The target is a DUF4314 domain-containing protein.

Target sequence: MIDFTLVAKLKEQYPTGTRVQLIEMSDPYPVPPLTLGTIRLVDDIGQIHVRWDNGRTLPLNVVEDHFKTIK

Starting antibody Fv, numbered sequentially along each chain: VH: QVQLVQSGAEVKKPGASVKVSCKASGYTFTNYAIHWVRQAPGQGLEWMGYIKPSNGLTKYAQNFQDRVTMTRDTSISTAYMELSRLRSDDTAVYYCARSPSRVVWSRIFDYWGQGTTVTVSS VL: DIVMSQSPSSLSASVGDRVTITCKSSQSLYNEVLEINFLAWYQQKPGKSPKLLIYWASTRASGVPDRFSGSGSGTDFTLTISSLQPEDFATYYCQQYLKSFTFGQGTKLEIK

In silico complex, binder last:
């Protein structure tokens, strides 16, 4: 179910341009651990879209994936 | 209408394998993960793992990691669970259930199959 | 892994009673960014598949009667049936879905 209140909370926490580092990703073909990237947007189903520095674009799942923000 | 229909009851000997099927209808199969949950006679629910039909990603409960294989065939909207090296304490009802896989905060089991009884006896 | 413990294991009650079932998790189920608890409750009648009652700890699933309510946050959760009906005699399970998926051992609710 889509919940725009929850989307808004994610957008507030993860604004466009935020730098992130991947710790662990739940995917058969994951972005490698420790890869850096830049958040592009949070979509309406709560996926965090990232432009990874290695050229990948696989989105982050705030529940299943582990990552940290870098200031 | 959403429906998950499982294959029929199985009787197996110790050391054999069993493969249970779960056919989905009434929804877009690749938008939902399929979970497997078993229940031994008189016992509680035990989560075994899931498969995401869209990309084949599996996660298995630690207790089943070395004996369970979950697969799917998207062309017939069917998920499978195979349990190998069966022993008598694997006697249980095995359920499939779906959860939304696209929305990150709603991984609830909203529809369940009817269950498949697997009996392991010598 | 997150361990889920329910209490009591069984209880007897009469139609019309208010009953409570508790569930404790070994780790917090609360997500601070989303401000939700990843806790669900299921009802299972003998010979039947489980049925979803509550998710996010306190939100009723579609078609679930108002007499069912969930409460709690973090590690301590409660399912309450405010006025027990004949069709409510069943086994109830809590389940966490924050990290993997695990069920409590169940609470059997019987007719007194």
């Amino acid at each position: 179910m889509i919940d725009f209140t929850l989307v808004a909370k994610l957008k507030e926490q993860y604004p466009t341009g935020t730098r992130v580092q991947l710790i662990e990703m739940s995917d058969p073909y994951p972005v490698p651990p420790l890869t850096l990237g830049t958040i592009r947007l949070v979509d309406d189903i709560g996926q965090i879209h990232v432009r990874w520095d290695n050229g990948r674009t696989l989105p982050l799942n705030v529940v299943e994936d582990h990552f940290k923000t870098i200031k | 209408q959403v429906q998950l229909v499982q294959s029929g009851a199985e009787v197996k000997k110790p050391g054999a394998s069993v493969k249970v099927s779960c056919k989905a209808s009434g929804y877009t199969f690749t938008n939902y993960a399929i979970h497997w949950v078993r229940q031994a006679p008189g016992q509680g629910l035990e989560w075994m793992g899931y498969i995401k039909p869209s990309n084949g990603l599996t996660k298995y409960a630690q207790n089943f990691q070395d004996r369970v294989t979950m697969t799917r065939d998207t062309s017939i909207s069917t998920a499978y669970m195979e349990l190998s090296r069966l022993r008598s304490d694997d006697t249980a009802v095995y359920y499939c259930a779906r959860s939304p896989s696209r929305v990150v905060w709603s991984r609830i089991f909203d529809y369940w199959g009817q269950g498949t009884t697997v009996t392991v006896s010598s | 892994d997150i361990v889920m413990s329910q209490s009591p294991s069984s209880l007897s009650a009469s139609v019309g009673d208010r009953v409570t079932i508790t569930c404790k998790s070994s780790q917090s189920l609360y997500n601070e960014v989303l401000e939700i608890n990843f806790l669900a409750w299921y009802q299972q009648k003998p010979g039947k598949s489980p049925k979803l009652l509550i998710y996010w700890a306190s939100t009723r699933a579609s078609g679930v009667p108002d007499r069912f309510s969930g409460s709690g946050s973090g590690t301590d959760f409660t399912l309450t049936i405010s006025s027990l009906q004949p069709e409510d005699f069943a086994t109830y399970y809590c389940q966490q879905y924050l990290k993997s998926f695990t069920f409590g051992q169940g609470t059997k609710l019987e007719i007194k």

All structures and effects here come from a structure prediction model, not from measurement, so real binding may differ.

The first mutant is light-chain Tyr55Trp, at a framework position where the tyrosine rests against target Met1. The predicted verdict against the starting design, which serves as the template, is a loss. The mutant has no reliable placement on the target, so there are no new contacts to read. The larger indole may not fit where the phenol ring does.

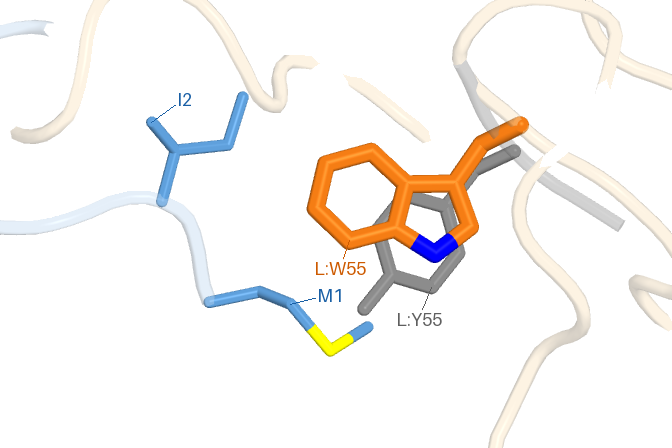
Light-chain Tyr55Trp is shown with the old side chain in gray, the new one in orange, and target Met1 and Ile2 in blue. These views use one predicted model apiece and draw its polar contacts as dashes; the discussion ignores those that don't recur across predictions.

Heavy-chain Leu57Asp changes a CDR-H2 residue that lies against target Pro28. The short version is that binding is likely worse. The model cannot settle on a bound arrangement, but a short, charged side chain is plausibly a poor partner for the nonpolar proline ring.

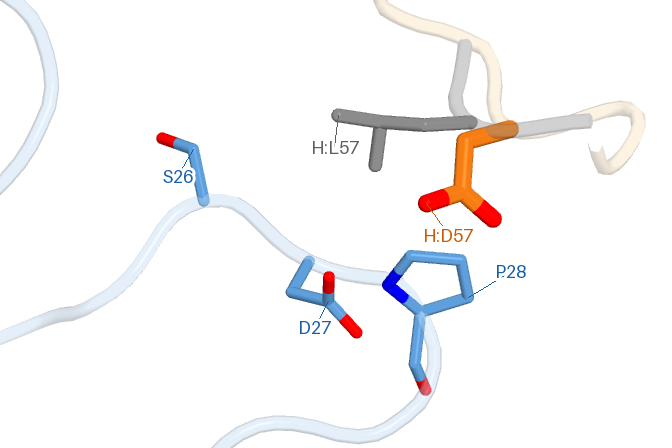
Heavy-chain Leu57Asp is overlaid on the template's pose beside target Ser26, Asp27 and Pro28.

Light-chain Ile36Val removes one carbon from a CDR-L1 side chain that touches target Leu6. What happens to predicted binding is that it goes down. No dependable complex emerges, so it is only a guess that valine is too short to cover Leu6.

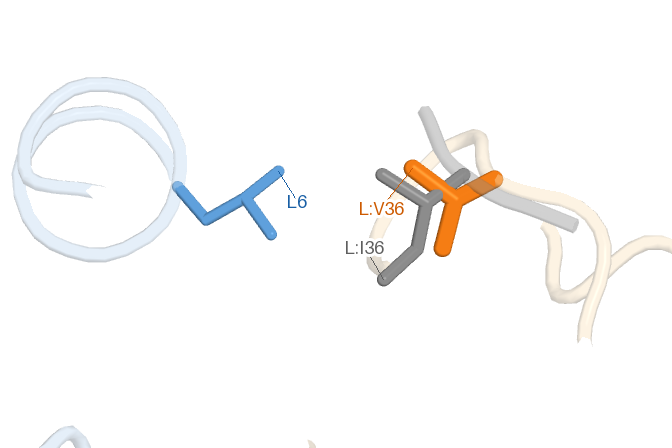
Light-chain Ile36Val is shown next to target Leu6.

Heavy-chain Trp105Thr replaces a CDR-H3 residue that hydrogen-bonds to the backbone of target Met1 and contacts target Asp3, Leu6, Val7 and Gly46. The modelled grip on the target loosens. Where this mutant would sit is uncertain, though threonine probably cannot span the surface that the indole covers.

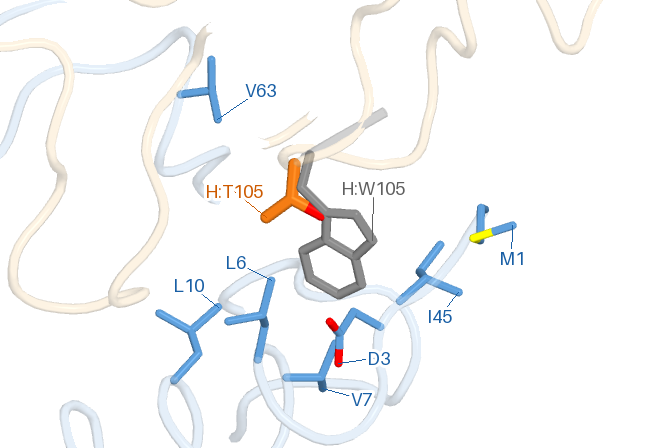
Heavy-chain Trp105Thr is shown among target Met1, Asp3, Leu6, Val7, Leu10, Ile45 and Val63.

Light-chain Tyr55Met puts a flexible side chain in place of the framework ring beside target Met1. With this edit, the binder is expected to hold the target less firmly. Again there is no trustworthy pose. Since tryptophan and methionine both fall short, the position may need tyrosine's particular shape or its hydroxyl, beyond simple hydrophobicity.

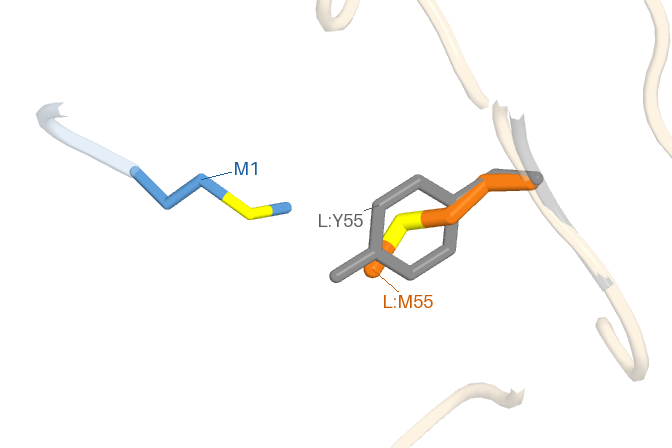
Light-chain Tyr55Met is overlaid on the template's pose near target Met1.

Heavy-chain Lys52Arg keeps the positive charge at a CDR-H2 position that only grazes target Glu64. The computed verdict is a loss. The bound geometry is too uncertain for contacts to explain it. Perhaps the broad guanidinium group fits less easily than lysine's small amine.

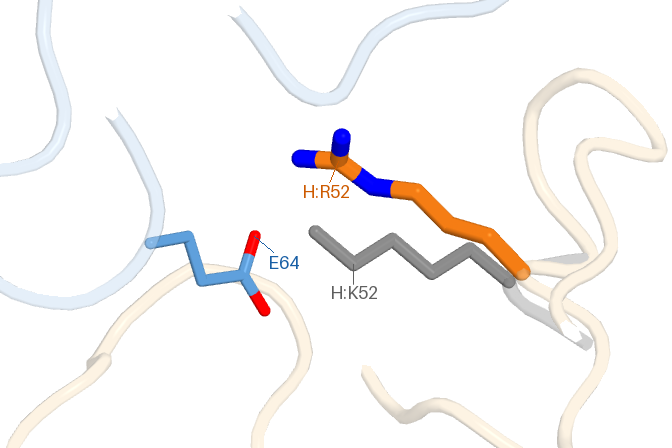
Heavy-chain Lys52Arg is overlaid on the template's pose near target Glu64.

Heavy-chain Leu57Tyr puts an aromatic ring where the CDR-H2 leucine meets target Pro28. In short, binding is predicted to be better, and this mutant becomes the template. The tyrosine lies along target Ser26, Asp27 and Pro28. In CDR-H3, heavy-chain Arg102 now touches target Ile45, and heavy-chain Val104 forms a backbone-to-backbone hydrogen bond with that same residue. The ring probably helps by covering more of the target loop, which also fits the poorer result with the small, charged aspartate.

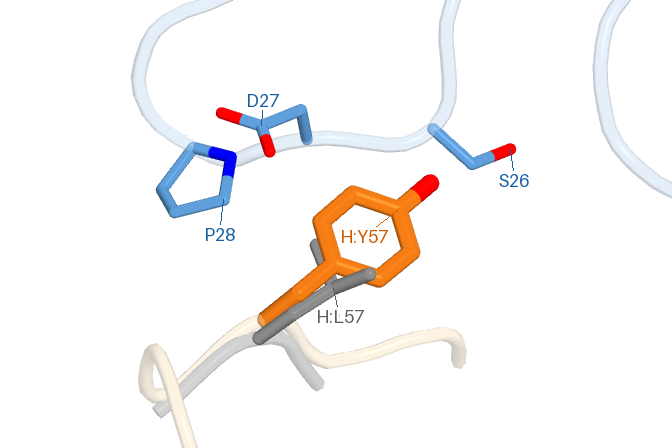
Heavy-chain Leu57Tyr is shown with target Ser26, Asp27 and Pro28.

Heavy-chain Ser106Thr adds a methyl group to a CDR-H3 residue that just brushes target Met1. Expected binding goes down relative to the template. Threonine makes no more of the Met1 contact, while heavy-chain Val104 loses touch with target Val63. The branched side chain may nudge the loop without adding useful surface.

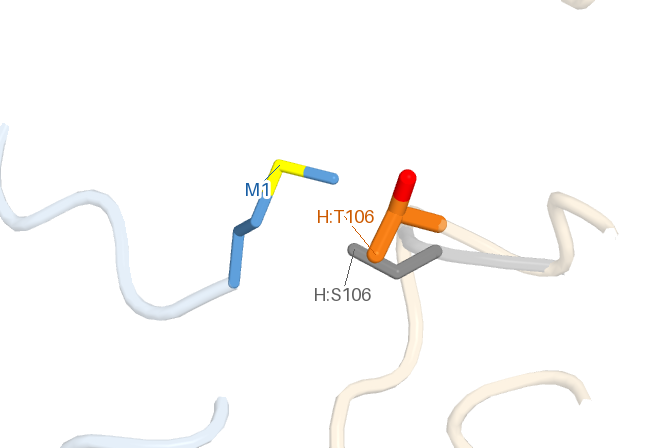
Heavy-chain Ser106Thr is shown near target Met1.

Light-chain Asn31His changes a CDR-L1 residue that has no consistent contact with the target. The predicted grip tightens greatly, and the edit joins heavy-chain Tyr57 in the template. The histidine sits against target Val62 and hydrogen-bonds to its backbone. Light-chain Leu34 also reaches Val62 and light-chain Val33 meets target Tyr14, although heavy-chain Val104 loses its contact with target Val63. The likely reason is that imidazole offers both a flat packing face and a hydrogen-bonding nitrogen, giving CDR-L1 an extra anchor.

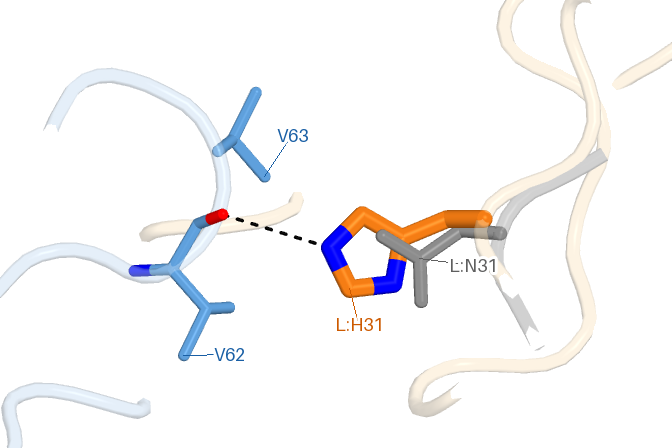
Light-chain Asn31His is shown with target Val62 and Val63.

Light-chain Trp56Leu shrinks a CDR-L2 residue that covers target Met1 and Leu6. With leucine there, the modelled binder holds the target less firmly. The new side chain makes no lasting target contact. Heavy-chain Trp105 also loses target Val7 and Leu10, while heavy-chain Arg107 shifts from target Val63 to Glu64 and heavy-chain Val104 picks up Val63. This suggests that the light-chain tryptophan both touches the target and helps keep CDR-H3 seated.

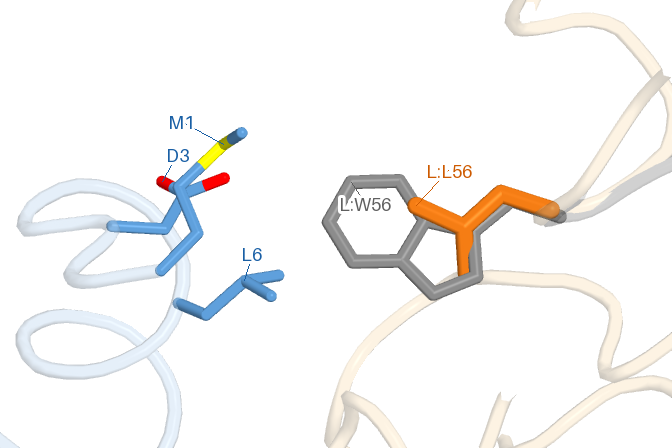
Light-chain Trp56Leu is shown with target Met1, Asp3 and Leu6.

Heavy-chain Arg107Tyr replaces a CDR-H3 arginine that, in the current template, leans on target Val63. The predicted verdict is a large loss. Tyrosine hydrogen-bonds to target Asn61 and lies against Glu64. Heavy-chain Tyr50 gains a hydrogen bond to that glutamate, and heavy-chain Val103 touches target Met1. However, heavy-chain Val104 loses its backbone bond to target Ile45 and its contact with Gln47, and heavy-chain Trp105 also leaves Ile45. The new contacts apparently cannot make up for unseating the loop tip and removing a positive charge near Glu64.

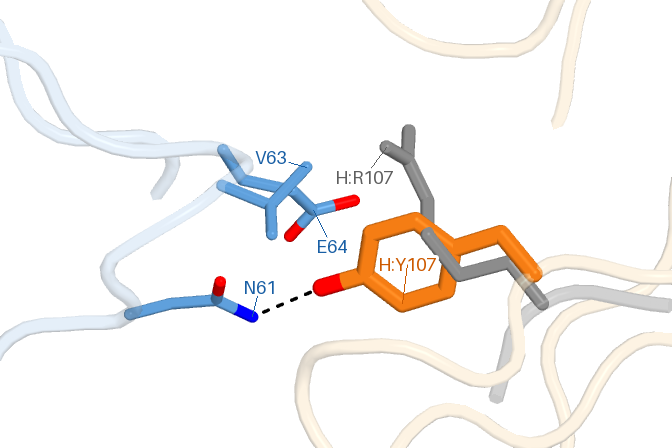
Heavy-chain Arg107Tyr is shown with target Asn61, Val63 and Glu64.

Heavy-chain Val103Gln puts a longer, polar side chain at a CDR-H3 position that touches target Ile45. The effect on computed binding is that it drops. Glutamine still reaches Ile45, but heavy-chain Val104 loses target Gln47 and light-chain Tyr55 loses target Met1. A compact hydrophobic residue probably suits the isoleucine better than an amide that needs polar partners.

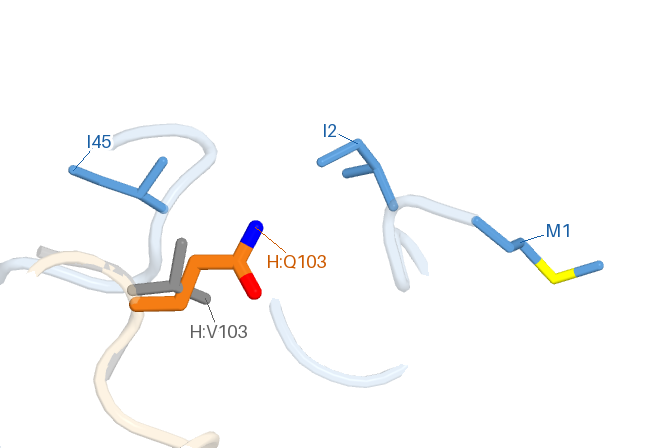
Heavy-chain Val103Gln is shown with target Met1, Ile2 and Ile45.

Heavy-chain Pro100Asp sits near the start of CDR-H3, where the proline has no regular contact with the target. The short version is likely better binding, so the edit is carried into the template. Aspartate makes no steady contact either, but heavy-chain Arg102 gains a backbone hydrogen bond to target Gln47. The benefit looks indirect: removing proline's backbone restraint, or adding a carboxylate, may let the loop take a more suitable shape.

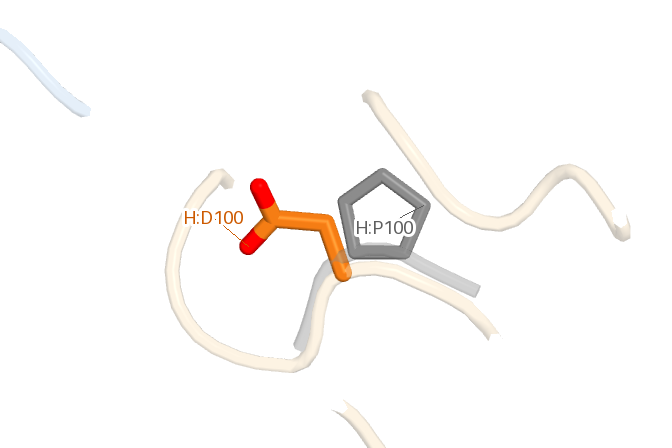
Heavy-chain Pro100Asp is shown with no target residue near enough to draw.

Heavy-chain Trp105Gly removes a CDR-H3 side chain that now contacts target Asp3, Leu6, Val7, Leu10, Ile45 and Gly46 and hydrogen-bonds to the Met1 backbone. The expected grip loosens sharply. Glycine only skims target Val63. Heavy-chain Val103, Val104 and Ile108 find target Ile2, Leu10 and Met1, respectively, but heavy-chain Arg102 loses its bond to target Gln47, and Val104 leaves target Gln47 and Asn61. Together with the threonine mutant, this suggests that the indole's bulk fills a hydrophobic site and keeps the loop in register.

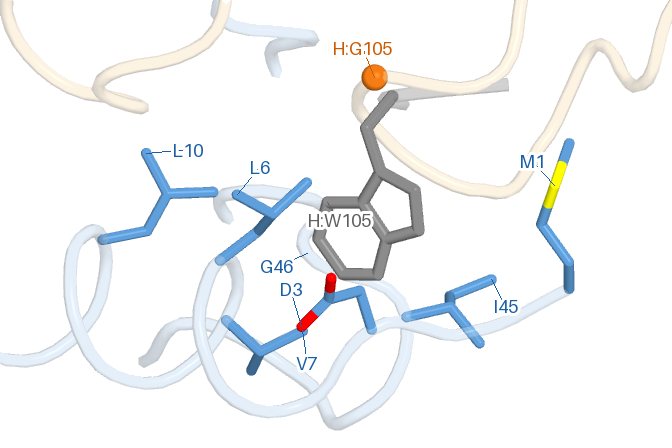
Heavy-chain Trp105Gly is shown among target Met1, Asp3, Leu6, Val7, Leu10, Ile45 and Gly46.

Heavy-chain Arg107Phe swaps out the CDR-H3 arginine, which in this template both touches target Val63 and forms a salt bridge with Glu64. With this edit, the binder is predicted to hold the target less firmly. Phenylalanine rests against Glu64 but cannot pair with its charge. Heavy-chain Tyr50 hydrogen-bonds to the glutamate and heavy-chain Val104 picks up target Val63, apparently without making up the difference. Both aromatic replacements point to a preference for a flexible, positive side chain here.

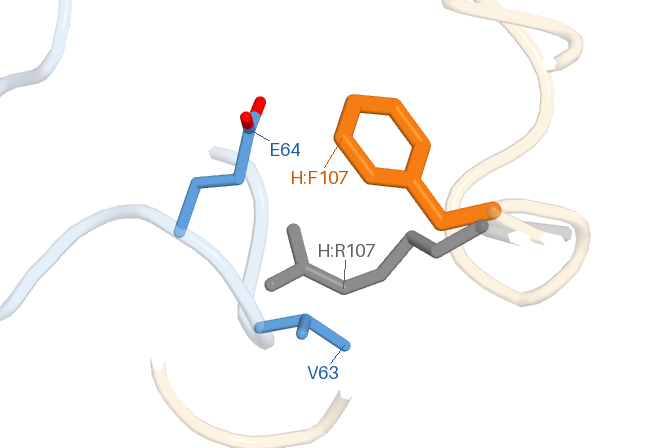
Heavy-chain Arg107Phe is shown with target Val63 and Glu64.

Light-chain Leu98Trp enlarges a CDR-L3 residue that makes only glancing contact with target Val63. The computed verdict is neutral, and the template keeps leucine. Both the tryptophan and heavy-chain Val104 now sit against Val63. The extra contact may add little because light-chain Phe38 and heavy-chain Arg107 already cover that valine.

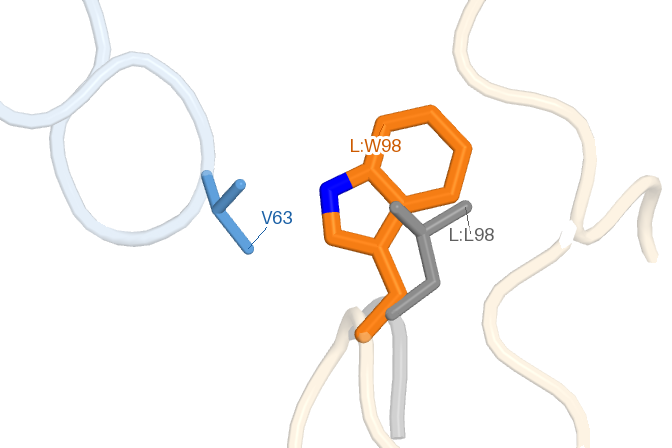
Light-chain Leu98Trp is shown beside target Val63.

Light-chain Phe38Tyr adds a hydroxyl to the CDR-L1 ring that lies against target Val63. In brief, binding is expected to be worse. The ring keeps its contact, while light-chain Leu34 loses target Leu6 and heavy-chain Trp105 gains target Ile2. These small shifts do not clearly explain the result, though the hydroxyl may be costly to accommodate in a nonpolar spot.

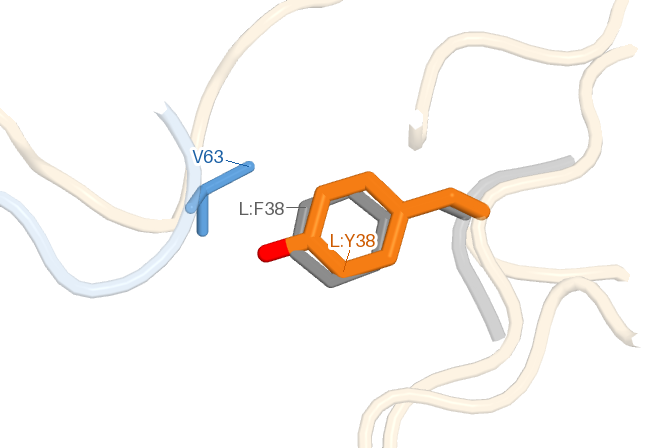
Light-chain Phe38Tyr is shown beside target Val63.

The best design of the series combines heavy-chain Leu57Tyr and Pro100Asp with light-chain Asn31His. It is predicted to bind far better than the starting Fv, and its interface is modelled with confidence.

Its sequence is: VH: QVQLVQSGAEVKKPGASVKVSCKASGYTFTNYAIHWVRQAPGQGLEWMGYIKPSNGYTKYAQNFQDRVTMTRDTSISTAYMELSRLRSDDTAVYYCARSDSRVVWSRIFDYWGQGTTVTVSS VL: DIVMSQSPSSLSASVGDRVTITCKSSQSLYHEVLEINFLAWYQQKPGKSPKLLIYWASTRASGVPDRFSGSGSGTDFTLTISSLQPEDFATYYCQQYLKSFTFGQGTKLEIK

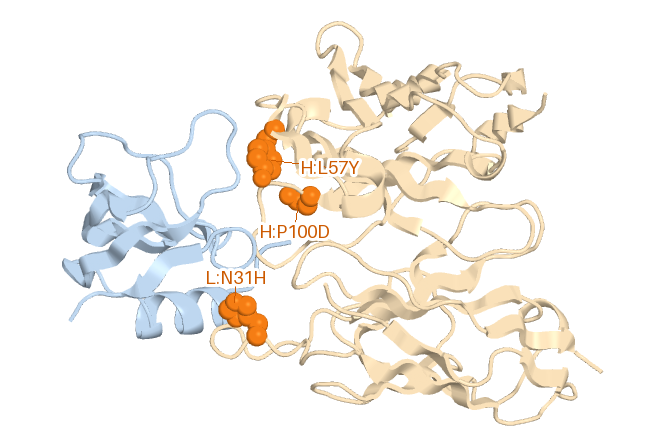
The whole final complex is shown with the target in pale blue, the binder in pale orange, and the side chains that differ from the start as orange spheres.

For this target, the predictions favor large aromatic side chains against the N-terminus and the adjoining helix. Heavy-chain Trp105 is central, bridging target Leu6, Val7 and Leu10 to Ile45 and Gly46 while hydrogen-bonding to the Met1 backbone. Light-chain Tyr55, Trp56 and Ile36 complete the cover over target Met1 and Leu6. Light-chain Val33 and Leu34 also line the helix, and light-chain Glu35 pairs with target Lys9, though no mutant tests those three.

Around target Ile45 and Gln47, the models favor a compact hydrophobic residue at heavy-chain position 103 and a loop that allows backbone hydrogen bonds from heavy-chain Arg102 and Val104, with aspartate preferred to proline at heavy-chain position 100. Against the target's loops, they favor heavy-chain Tyr57 along Ser26 to Pro28, light-chain Phe38 on Val63, and light-chain His31 on Val62. That histidine gives the largest predicted gain, although only its packing, and not its hydrogen bond, appears in the final model. Target Glu64 is best met by positive charge, with heavy-chain Lys52 and Arg107 both forming salt bridges to it in that model.

The predictions argue against shrinking the hydrophobic anchors, adding polar groups at heavy-chain position 103 or light-chain position 38, putting aspartate at heavy-chain position 57, or trading heavy-chain Arg107 for an aromatic ring. Even conservative swaps at heavy-chain Lys52 and Ser106 are disfavored, and extra bulk at light-chain position 98 brings no expected benefit. New contacts appear most useful when they cover more of the target while leaving the tip of CDR-H3 seated.